# Refining a nanobody against a Microvirga DUF6894 protein

The target was a DUF6894 domain-containing protein from Microvirga, possibly a single domain of it. The binder was a 120-residue nanobody.

Target sequence: MRCFFYLVNDQETILDDTGVEVADLETATVQARKAIAELRQDDEDALENWSGWRLDIVCPEGSLLHSLNLVATLH

Starting nanobody: EVQLVESGGGLVQPGGSLRLSCTTSTSGSFVYRGGWYRQAPGKQRELVASISIGGKAEYADSMKGRFTISRDNARNTVFLEMNNLTTEDTAVYYCNARLLSLTSGVHSYWGQGTQVTVSS

The predicted pose of the binder on its target:
């Protein structure tokens, strides 16, 4: 299945329309968590910088499949 | 592939202003932090300013009050406005972009540099 990842807060949405082919939503979620964990290691102020942001996993038809809070995921 | 294109440098008189821009071309990644660094002849590269995706800016102490960093996430562009320039600001200015790829993780990229010369 193809999934898209959007970075979203109260004021803006940042789209990457490239997407990723994954076996299922669980796999997409695992990949997203792994990438976010790497961001935590690189950005020492990540909890402050990403406050109020989420990562939305979206299907090709535009439906929200899952949403990850970046601060909760980074802790 | 990732490409950083810097522009806006040049020759300016003391007291003048310049606006640098850095546009990042990428697919499958988000620029989560952009920054400007500079290197004067005979000196080490130093941070000028950086800005997070959420818009939080950090400045080196010597640049506070004269320089402003900003971003346009829709265009993947980071700007540095430099005001009240002095000859001590003469340097090559480098763009840095830190990217998050949801397939390969965190990566950092540098531009080729743009010359800023402050001279009478």
């Amino acid at each position: 299945m193809r999934c898209f990842f959007y970075l979203v807060n109260d004021q803006e949405t940042i789209l990457d329309d490239t997407g990723v082919e994954v076996a299922d939503l669980e796999t997409a979620t695992v990949q997203a968590r792994k990438a976010i964990a790497e961001l935590r290691q690189d950005d020492e102020d990540a909890l402050e910088n990403w406050s109020g942001w989420r990562l939305d996993i979206v299907c090709p038809e535009g439906s929200l499949l899952h949403s990850l809070n970046l601060v909760a995921t980074l802790h | 592939e990732v490409q950083l294109v810097e522009s806006g440098g040049g020759l300016v008189q003391p007291g003048g202003s310049l606006r640098l821009s850095c546009t990042t071309s990428t697919s499958g990644s988000f620029v989560y932090r952009g920054g400007w660094y500079r290197q004067a002849p005979g000196k080490q590269r130093e941070l000028v300013a950086s800005i997070s995706i959420g818009g939080k800016a950090e400045y080196a102490d010597s640049m506070k009050g004269r320089f402003t960093i900003s971003r346009d996430n829709a265009r993947n562009t980071v700007f540095l406005e430099m005001n009240n320039l002095t000859t001590e600001d003469t340097a090559v200015y480098y763009c840095n972009a830190r990217l998050l790829s949801l397939t390969s993780g965190v990566h950092s990229y540098w531009g080729q540099g743009t010359q800023v010369t402050v001279s009478s």

The target's site joined hydrophobic side chains from strands (Phe5, Leu7, Ile14) and helices (Ala35, Leu39, Trp50) with acidic residues such as Asp16, Glu38, Asp42 and Asp43. All three binding loops of the nanobody, CDR1 to CDR3, reached it. Numbering runs sequentially along each chain and follows no antibody scheme.

Every structure and effect on binding described here was computed rather than measured. Each variant was built on, and compared with, the best design so far, called the reference.

## 1. I53W and G54W

In CDR2, Ile53 lay against target Ile14, Trp50 and Trp53, while Gly54 grazed target Asn49 and Trp53. The binding prediction for I53W with G54W was essentially no change, and the starting design remained the reference.

The tryptophan at binder position 54 covered target Asn49, Trp50 and Trp53, but binder positions 53 and 32 both lost target Trp50. The added bulk seemed merely to redistribute contact.

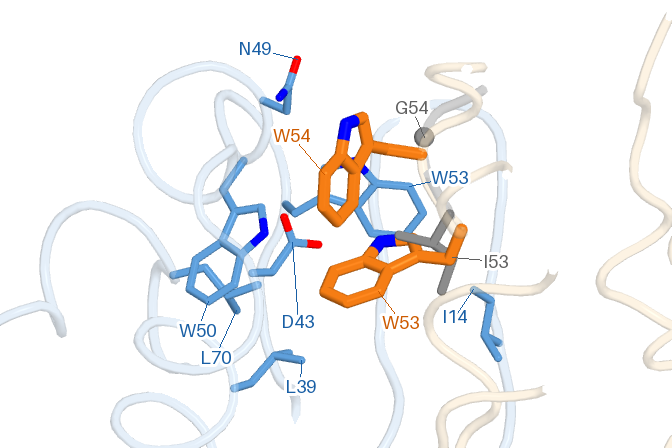
I53W and G54W near target Ile14, Asn49, Trp50 and Trp53, with old side chains gray, new ones orange and target residues blue. In every panel, a dashed line is a polar contact in that particular model; the text follows the consensus of the predictions, so the two can differ.

## 2. Y32M and V106L

Tyr32 in CDR1 touched target Leu39, Asp43 and Trp50 and hydrogen-bonded to Asp42. Val106 in CDR3 met target Glu38, Leu39 and Asp42. Y32M with V106L left predicted binding level with the reference and was not kept.

Methionine exchanged the acidic partners for target Leu7, perhaps an even trade. Leucine reproduced valine's contacts, including a backbone hydrogen bond to target Glu38.

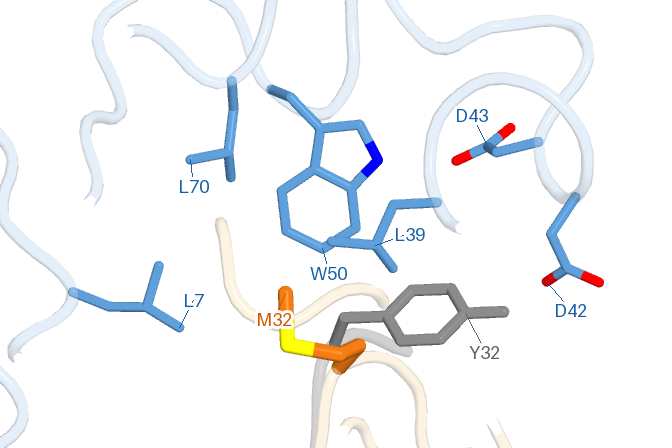
Y32M among target Leu7, Leu39, Asp42, Asp43 and Trp50.

## 3. F30Y

Phe30 in CDR1 rested on target Phe5, Leu7, Ile14 and Asp16. The F30Y variant was predicted to associate about as readily as the reference, which stayed in place.

Tyrosine kept target Leu7 and Ile14 and hydrogen-bonded to the Phe5 backbone, while binder Ser27 gained a bond to target Thr18. Lost packing on target Phe5 and Asp16 may have cancelled these additions.

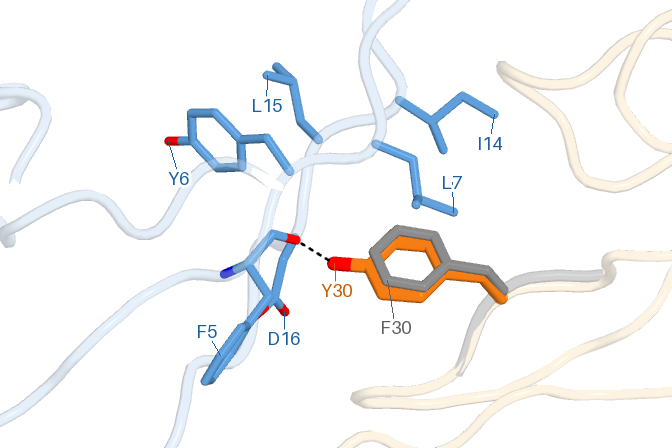
F30Y beside target Phe5, Leu7, Ile14 and Asp16.

## 4. F30R and G54T

Binder Phe30 sat on the target's hydrophobic strands, and Gly54 skirted target Asn49 and Trp53. Together, F30R and G54T were predicted to disfavor binding and were discarded.

No reliable model of the complex emerged. Placing a charge where a ring had covered target Leu7 and Ile14 was a plausible cost, though threonine could also have contributed.

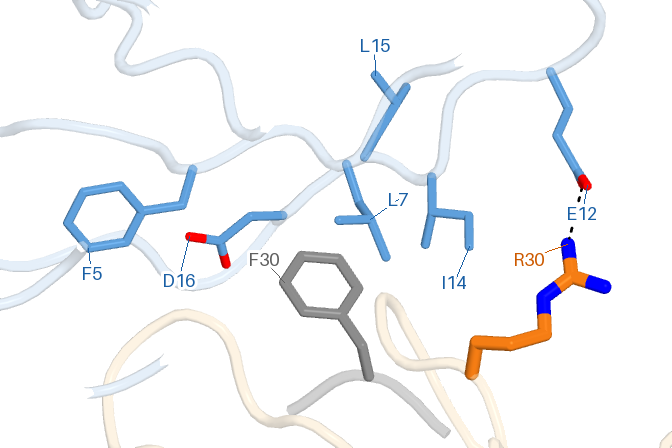
F30R with target Phe5, Leu7, Ile14 and Asp16.

## 5. G28A and G105W

The backbone of Gly28 in CDR1 hydrogen-bonded to target Asp16, and Gly105 in CDR3 brushed target Glu38. With G28A and G105W, the nanobody was expected to bind more weakly than the reference, so neither was retained.

Its placement was too uncertain to read contacts from. Glycine permits turns and close approaches that other residues resist, and either loop may have needed that freedom.

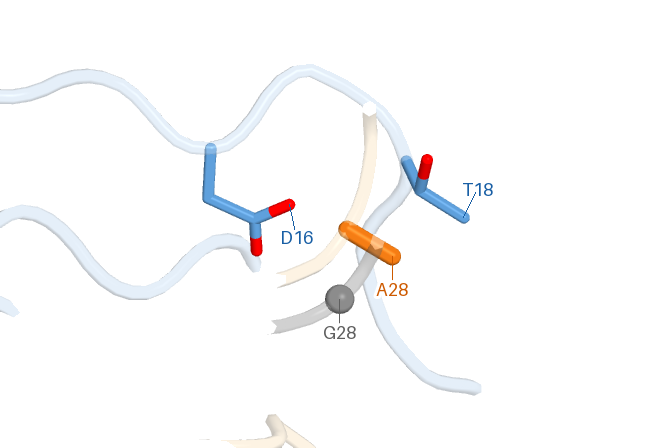
G28A near target Asp16 and Thr18.

## 6. L100Q and G105L

Leu100 in CDR3 pressed against Ala35 and Leu39 of the target helix, with binder Gly105 at the edge of target Glu38. The prediction for L100Q with G105L was a large loss of binding, and the reference stood.

The complex could not be modelled with confidence. Polar glutamine probably suited the nonpolar helix face poorly, but the second replacement might also have strained the loop.

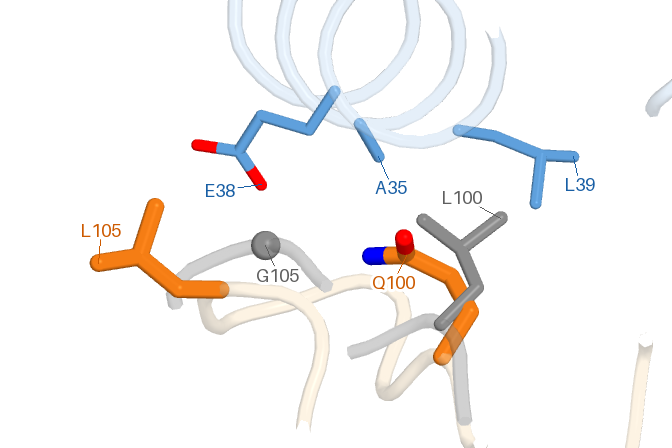
L100Q and G105L by target Ala35, Glu38 and Leu39.

## 7. S52R and G105A

Ser52 in CDR2 touched target Asn49, while binder Gly105 only just reached target Glu38. S52R with G105A was a computed regression from the reference and was dropped.

Again there was no dependable binding geometry. Arginine may have crowded CDR2. Every variant that replaced Gly105 had now fared worse, which suggested a need for glycine, although each carried a second replacement.

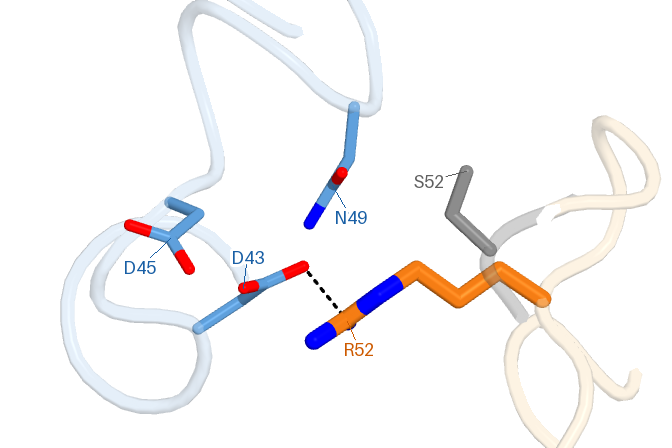
S52R near target Asp43, Asp45 and Asn49.

## 8. T103P

Thr103 in CDR3 leaned on target Val20. In the model, the T103P variant associated about as readily as the reference, and it was not adopted.

Proline kept target Val20 and added Gln31. Elsewhere, binder Arg33 formed a salt bridge with target Asp43, and framework Asn73 left target Ile14. The loop apparently tolerated a stiffer residue without profiting from it.

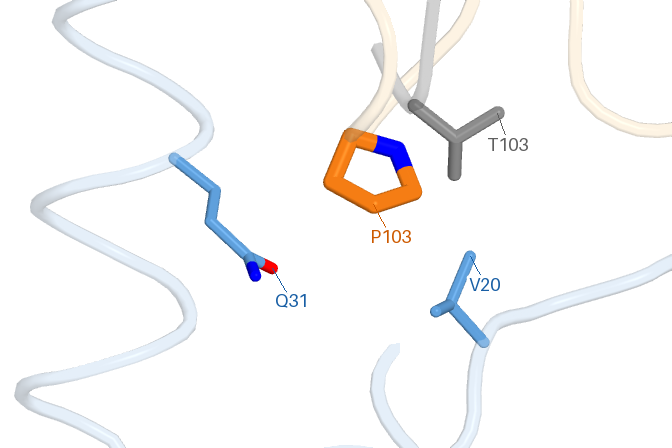
T103P with target Val20 and Gln31.

## 9. G54S and L102V

Binder Gly54 made marginal contact with target Asn49 and Trp53, and Leu102 in CDR3 lay on target Phe5 and Leu55. G54S with L102V was predicted to favor binding, and this variant became the reference.

Serine hydrogen-bonded to the backbone of target Asn49, while valine kept leucine's partners with a smaller, less flexible side chain. Either could have supplied the gain.

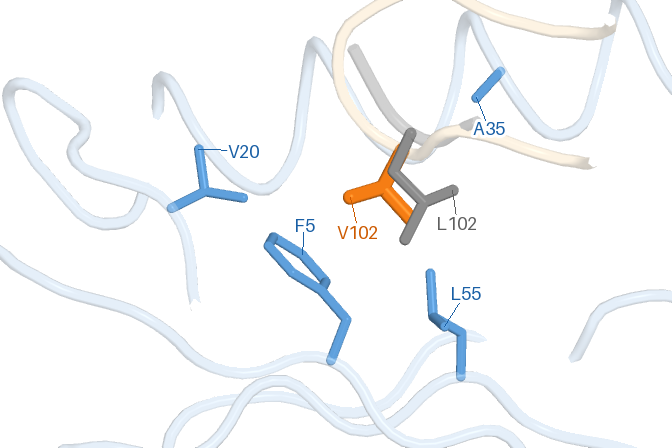
L102V among target Phe5, Val20, Ala35 and Leu55.

## 10. Y32D

Binder Tyr32 now touched target Leu39 and Trp50 and hydrogen-bonded to Asp42. With Y32D, the nanobody was predicted to bind more strongly than the reference and took its place.

Aspartate stayed against target Leu39 and Trp50 and formed a hydrogen bond with the latter. Binder Arg98 also gained a bond to the backbone of target Glu38. These bonds presumably outweighed repulsion from nearby target Asp43 and losses elsewhere, including the salt bridge from binder Lys56 to target Glu48.

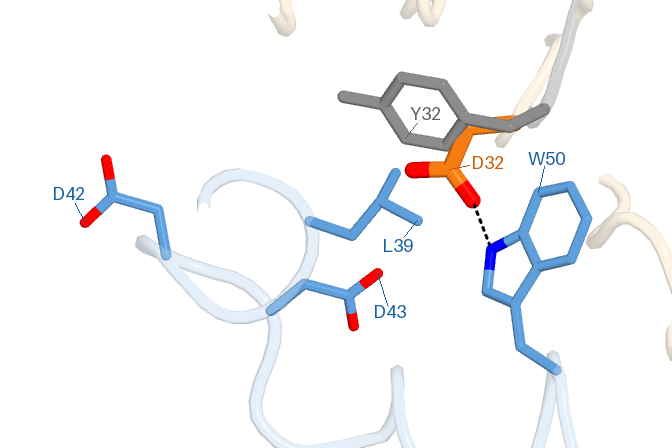
Y32D beside target Leu39, Asp42, Asp43 and Trp50.

## 11. S27N and D32I

In CDR1, Ser27 hydrogen-bonded to target Thr18, and Asp32 to target Trp50. The computed verdict on S27N with D32I was a loss of binding, so the reference held.

Asparagine preserved the bond to target Thr18. Isoleucine still touched target Leu39 and Trp50 but could not accept a hydrogen bond from the indole. This fitted a preference for aspartate's bond over packing alone, though S27N was not ruled out.

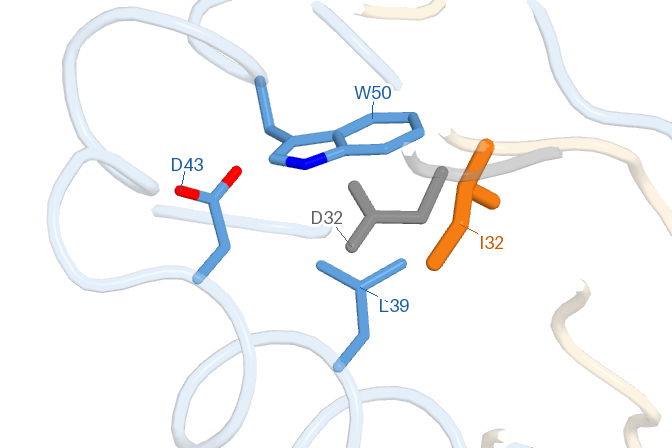
D32I with target Leu39, Asp43 and Trp50.

## 12. F30Y

In the current reference, binder Phe30 contacted target Leu7, Ile14 and Asp16. On this background, F30Y brought no clear change in predicted binding and was set aside.

Tyrosine again bonded to the backbone of target Phe5. Binder Gly28 lost its bond to target Asp16, and binder Ser52 its packing on target Asn49, possibly balancing the benefit.

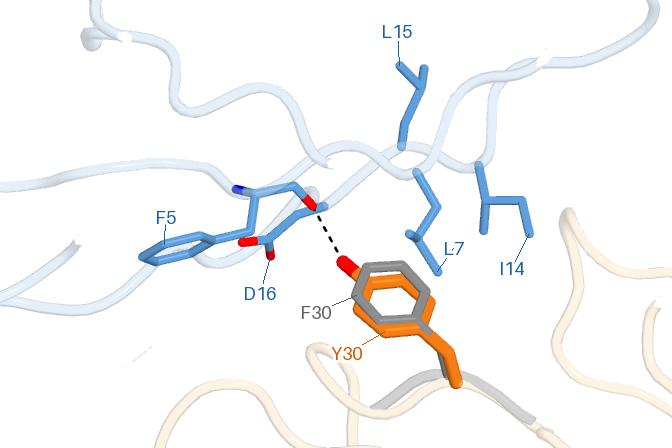
F30Y near target Phe5, Leu7, Ile14 and Asp16.

## 13. V102I and S104P

In CDR3, Val102 met target Phe5 and Leu55, and Ser104 skimmed target Glu38. V102I with S104P was predicted to disfavor binding strongly and was rejected.

Isoleucine traded target Leu55 for Ala32, proline found no lasting partner, and binder Thr103 came off target Val20. Since the equally large leucine had fitted at position 102, distortion by proline was plausible, but isoleucine's different branching could also have mattered.

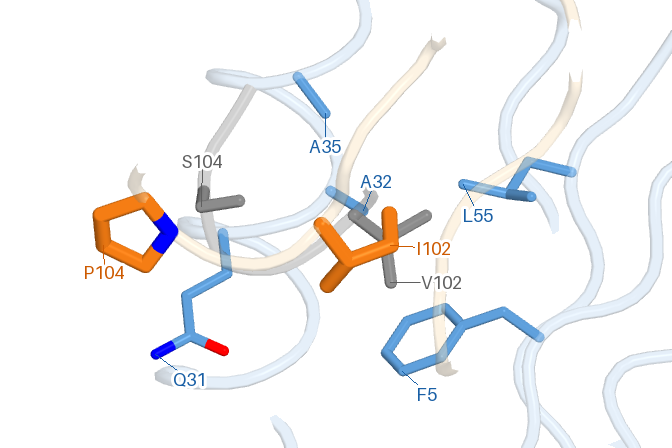
V102I and S104P with target Phe5, Ala32 and Leu55.

## 14. S27D and K56Y

Binder Ser27 bonded to target Thr18, while Lys56 in CDR2 now scarcely reached target Glu48. With S27D and K56Y, the nanobody was expected to bind about as strongly as the reference, which was retained.

Both new residues made only faint contact. Hydrogen bonds from binder Ser54 to target Trp53 and the Asn49 backbone may have offset the lost Thr18 bond.

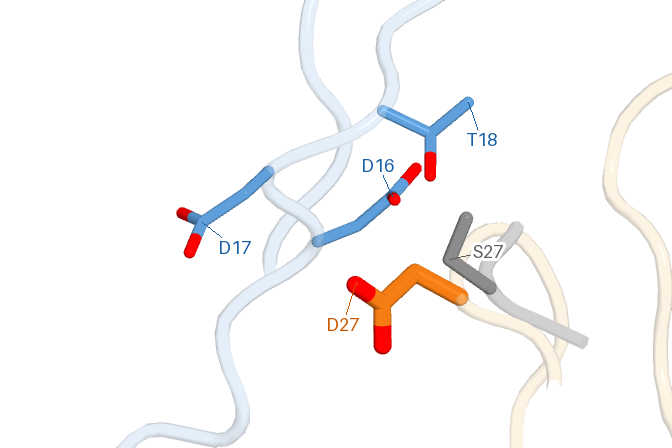
S27D beside target Asp16, Asp17 and Thr18.

## 15. R33Y and R98L

Arg33 in CDR1 lay at the fringe of target Asp43 and Asn49. Arg98 in CDR3 formed a salt bridge with target Asp43 and hydrogen-bonded to the backbones of Glu38, Leu39 and Gln41. The prediction for R33Y with R98L was a large loss of binding, and both arginines stayed.

Tyrosine made no stable contact, and leucine merely grazed target Asp42 and Asp43. Losing Arg98's polar network at the end of the target helix was the likelier cause, although it was not tested alone.

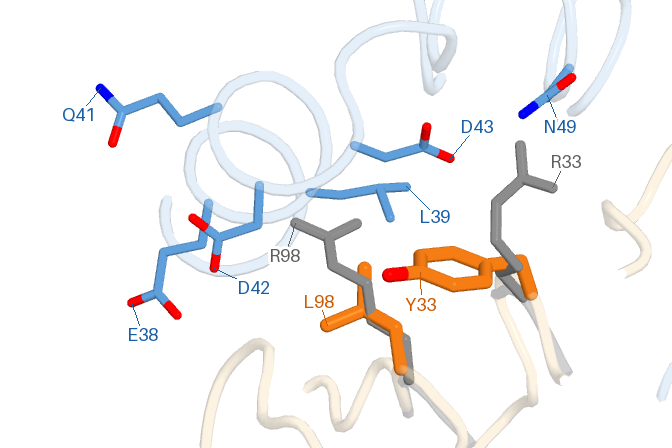
R98L and R33Y near target Glu38, Leu39, Gln41, Asp43 and Asn49.

## 16. F30Y and T103R

Binder Phe30 rested on target Leu7, Ile14 and Asp16, and binder Thr103 on target Val20. F30Y with T103R was a large computed improvement and became the reference.

Tyrosine hydrogen-bonded to the backbone of target Phe5, and arginine to that of target Gly19, despite the like charge of target Arg2 nearby. Binder Ser27 gained bonds to target Asp17 and Thr18, while binder Gly28 released target Asp16 and binder Val102 left target Leu55. Because F30Y alone had been neutral on this background, the gain appeared to require T103R, by itself or in cooperation with the tyrosine.

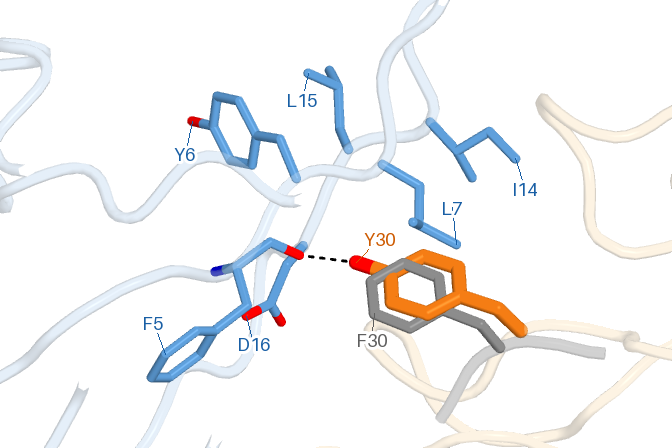
F30Y among target Phe5, Tyr6, Leu7, Ile14 and Asp16.

## 17. S27Q and S52G

Binder Ser27 now held target Asp17 and Thr18, whereas binder Ser52 hardly touched target Asn49. The S27Q and S52G variant was predicted to associate far less readily than the reference and was discarded.

Glutamine lost serine's hydrogen bonds, perhaps being too long for that close approach. Glycine made no consistent contact, and binder Ser54 slipped off target Asn49, so a looser CDR2 may have contributed.

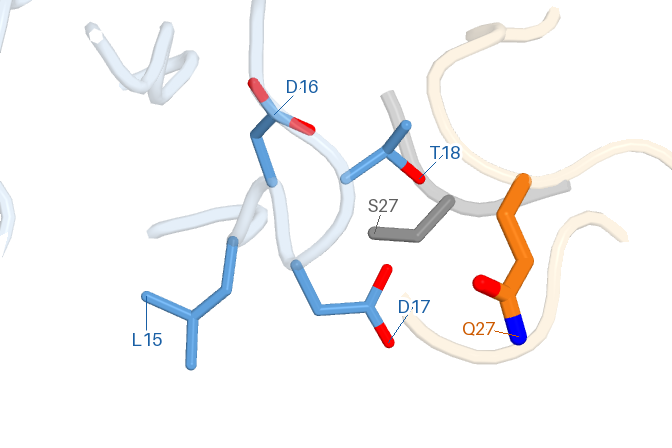
S27Q by target Asp16, Asp17 and Thr18.

## What this target wants from a binder

Variant 16 was the best design. It carried F30Y, Y32D, G54S, L102V and T103R, had a confidently modelled interface, and was predicted to bind far better than the starting nanobody.

Final sequence: EVQLVESGGGLVQPGGSLRLSCTTSTSGSYVDRGGWYRQAPGKQRELVASISISGKAEYADSMKGRFTISRDNARNTVFLEMNNLTTEDTAVYYCNARLLSVRSGVHSYWGQGTQVTVSS

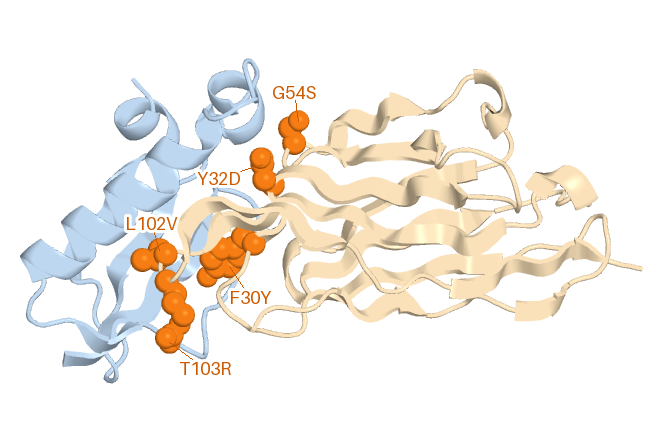
The final complex, with the target pale blue, the binder pale orange and side chains that differ from the start as orange spheres.

The predictions favored nonpolar cover for the target's hydrophobic surface. An aromatic ring at binder position 30 lay over target Leu7 and Ile14, and a compact valine at 102 met target Phe5. Binder Leu100 and Val106 lined the helix around target Leu39, and binder Ile53 rested on target Trp50 and Trp53.

Around that packing, they favored hydrogen bonds, often to the target's backbone. The best design made these through a short serine at 27, tyrosine at 30 and arginines at 98 and 103, with Arg98 also pairing with target Asp43. Binder Asp32 bonded to target Trp50, framework Asn73 bonded to target Glu12, and a small serine at 54 sat against target Asn49. A nearby like charge was tolerated at binder positions 32 and 103, where each side chain gained a hydrogen bond.

Extra aromatic bulk in CDR2 brought no predicted benefit. The predictions also argued against charge at binder position 30, a long side chain at 27, nonpolar replacements for Asp32 or Arg98, a polar residue at 100, proline at 104, and replacing Ser52 or Gly105. Each of these cautions came from paired replacements, so the blame on any single position remains an inference.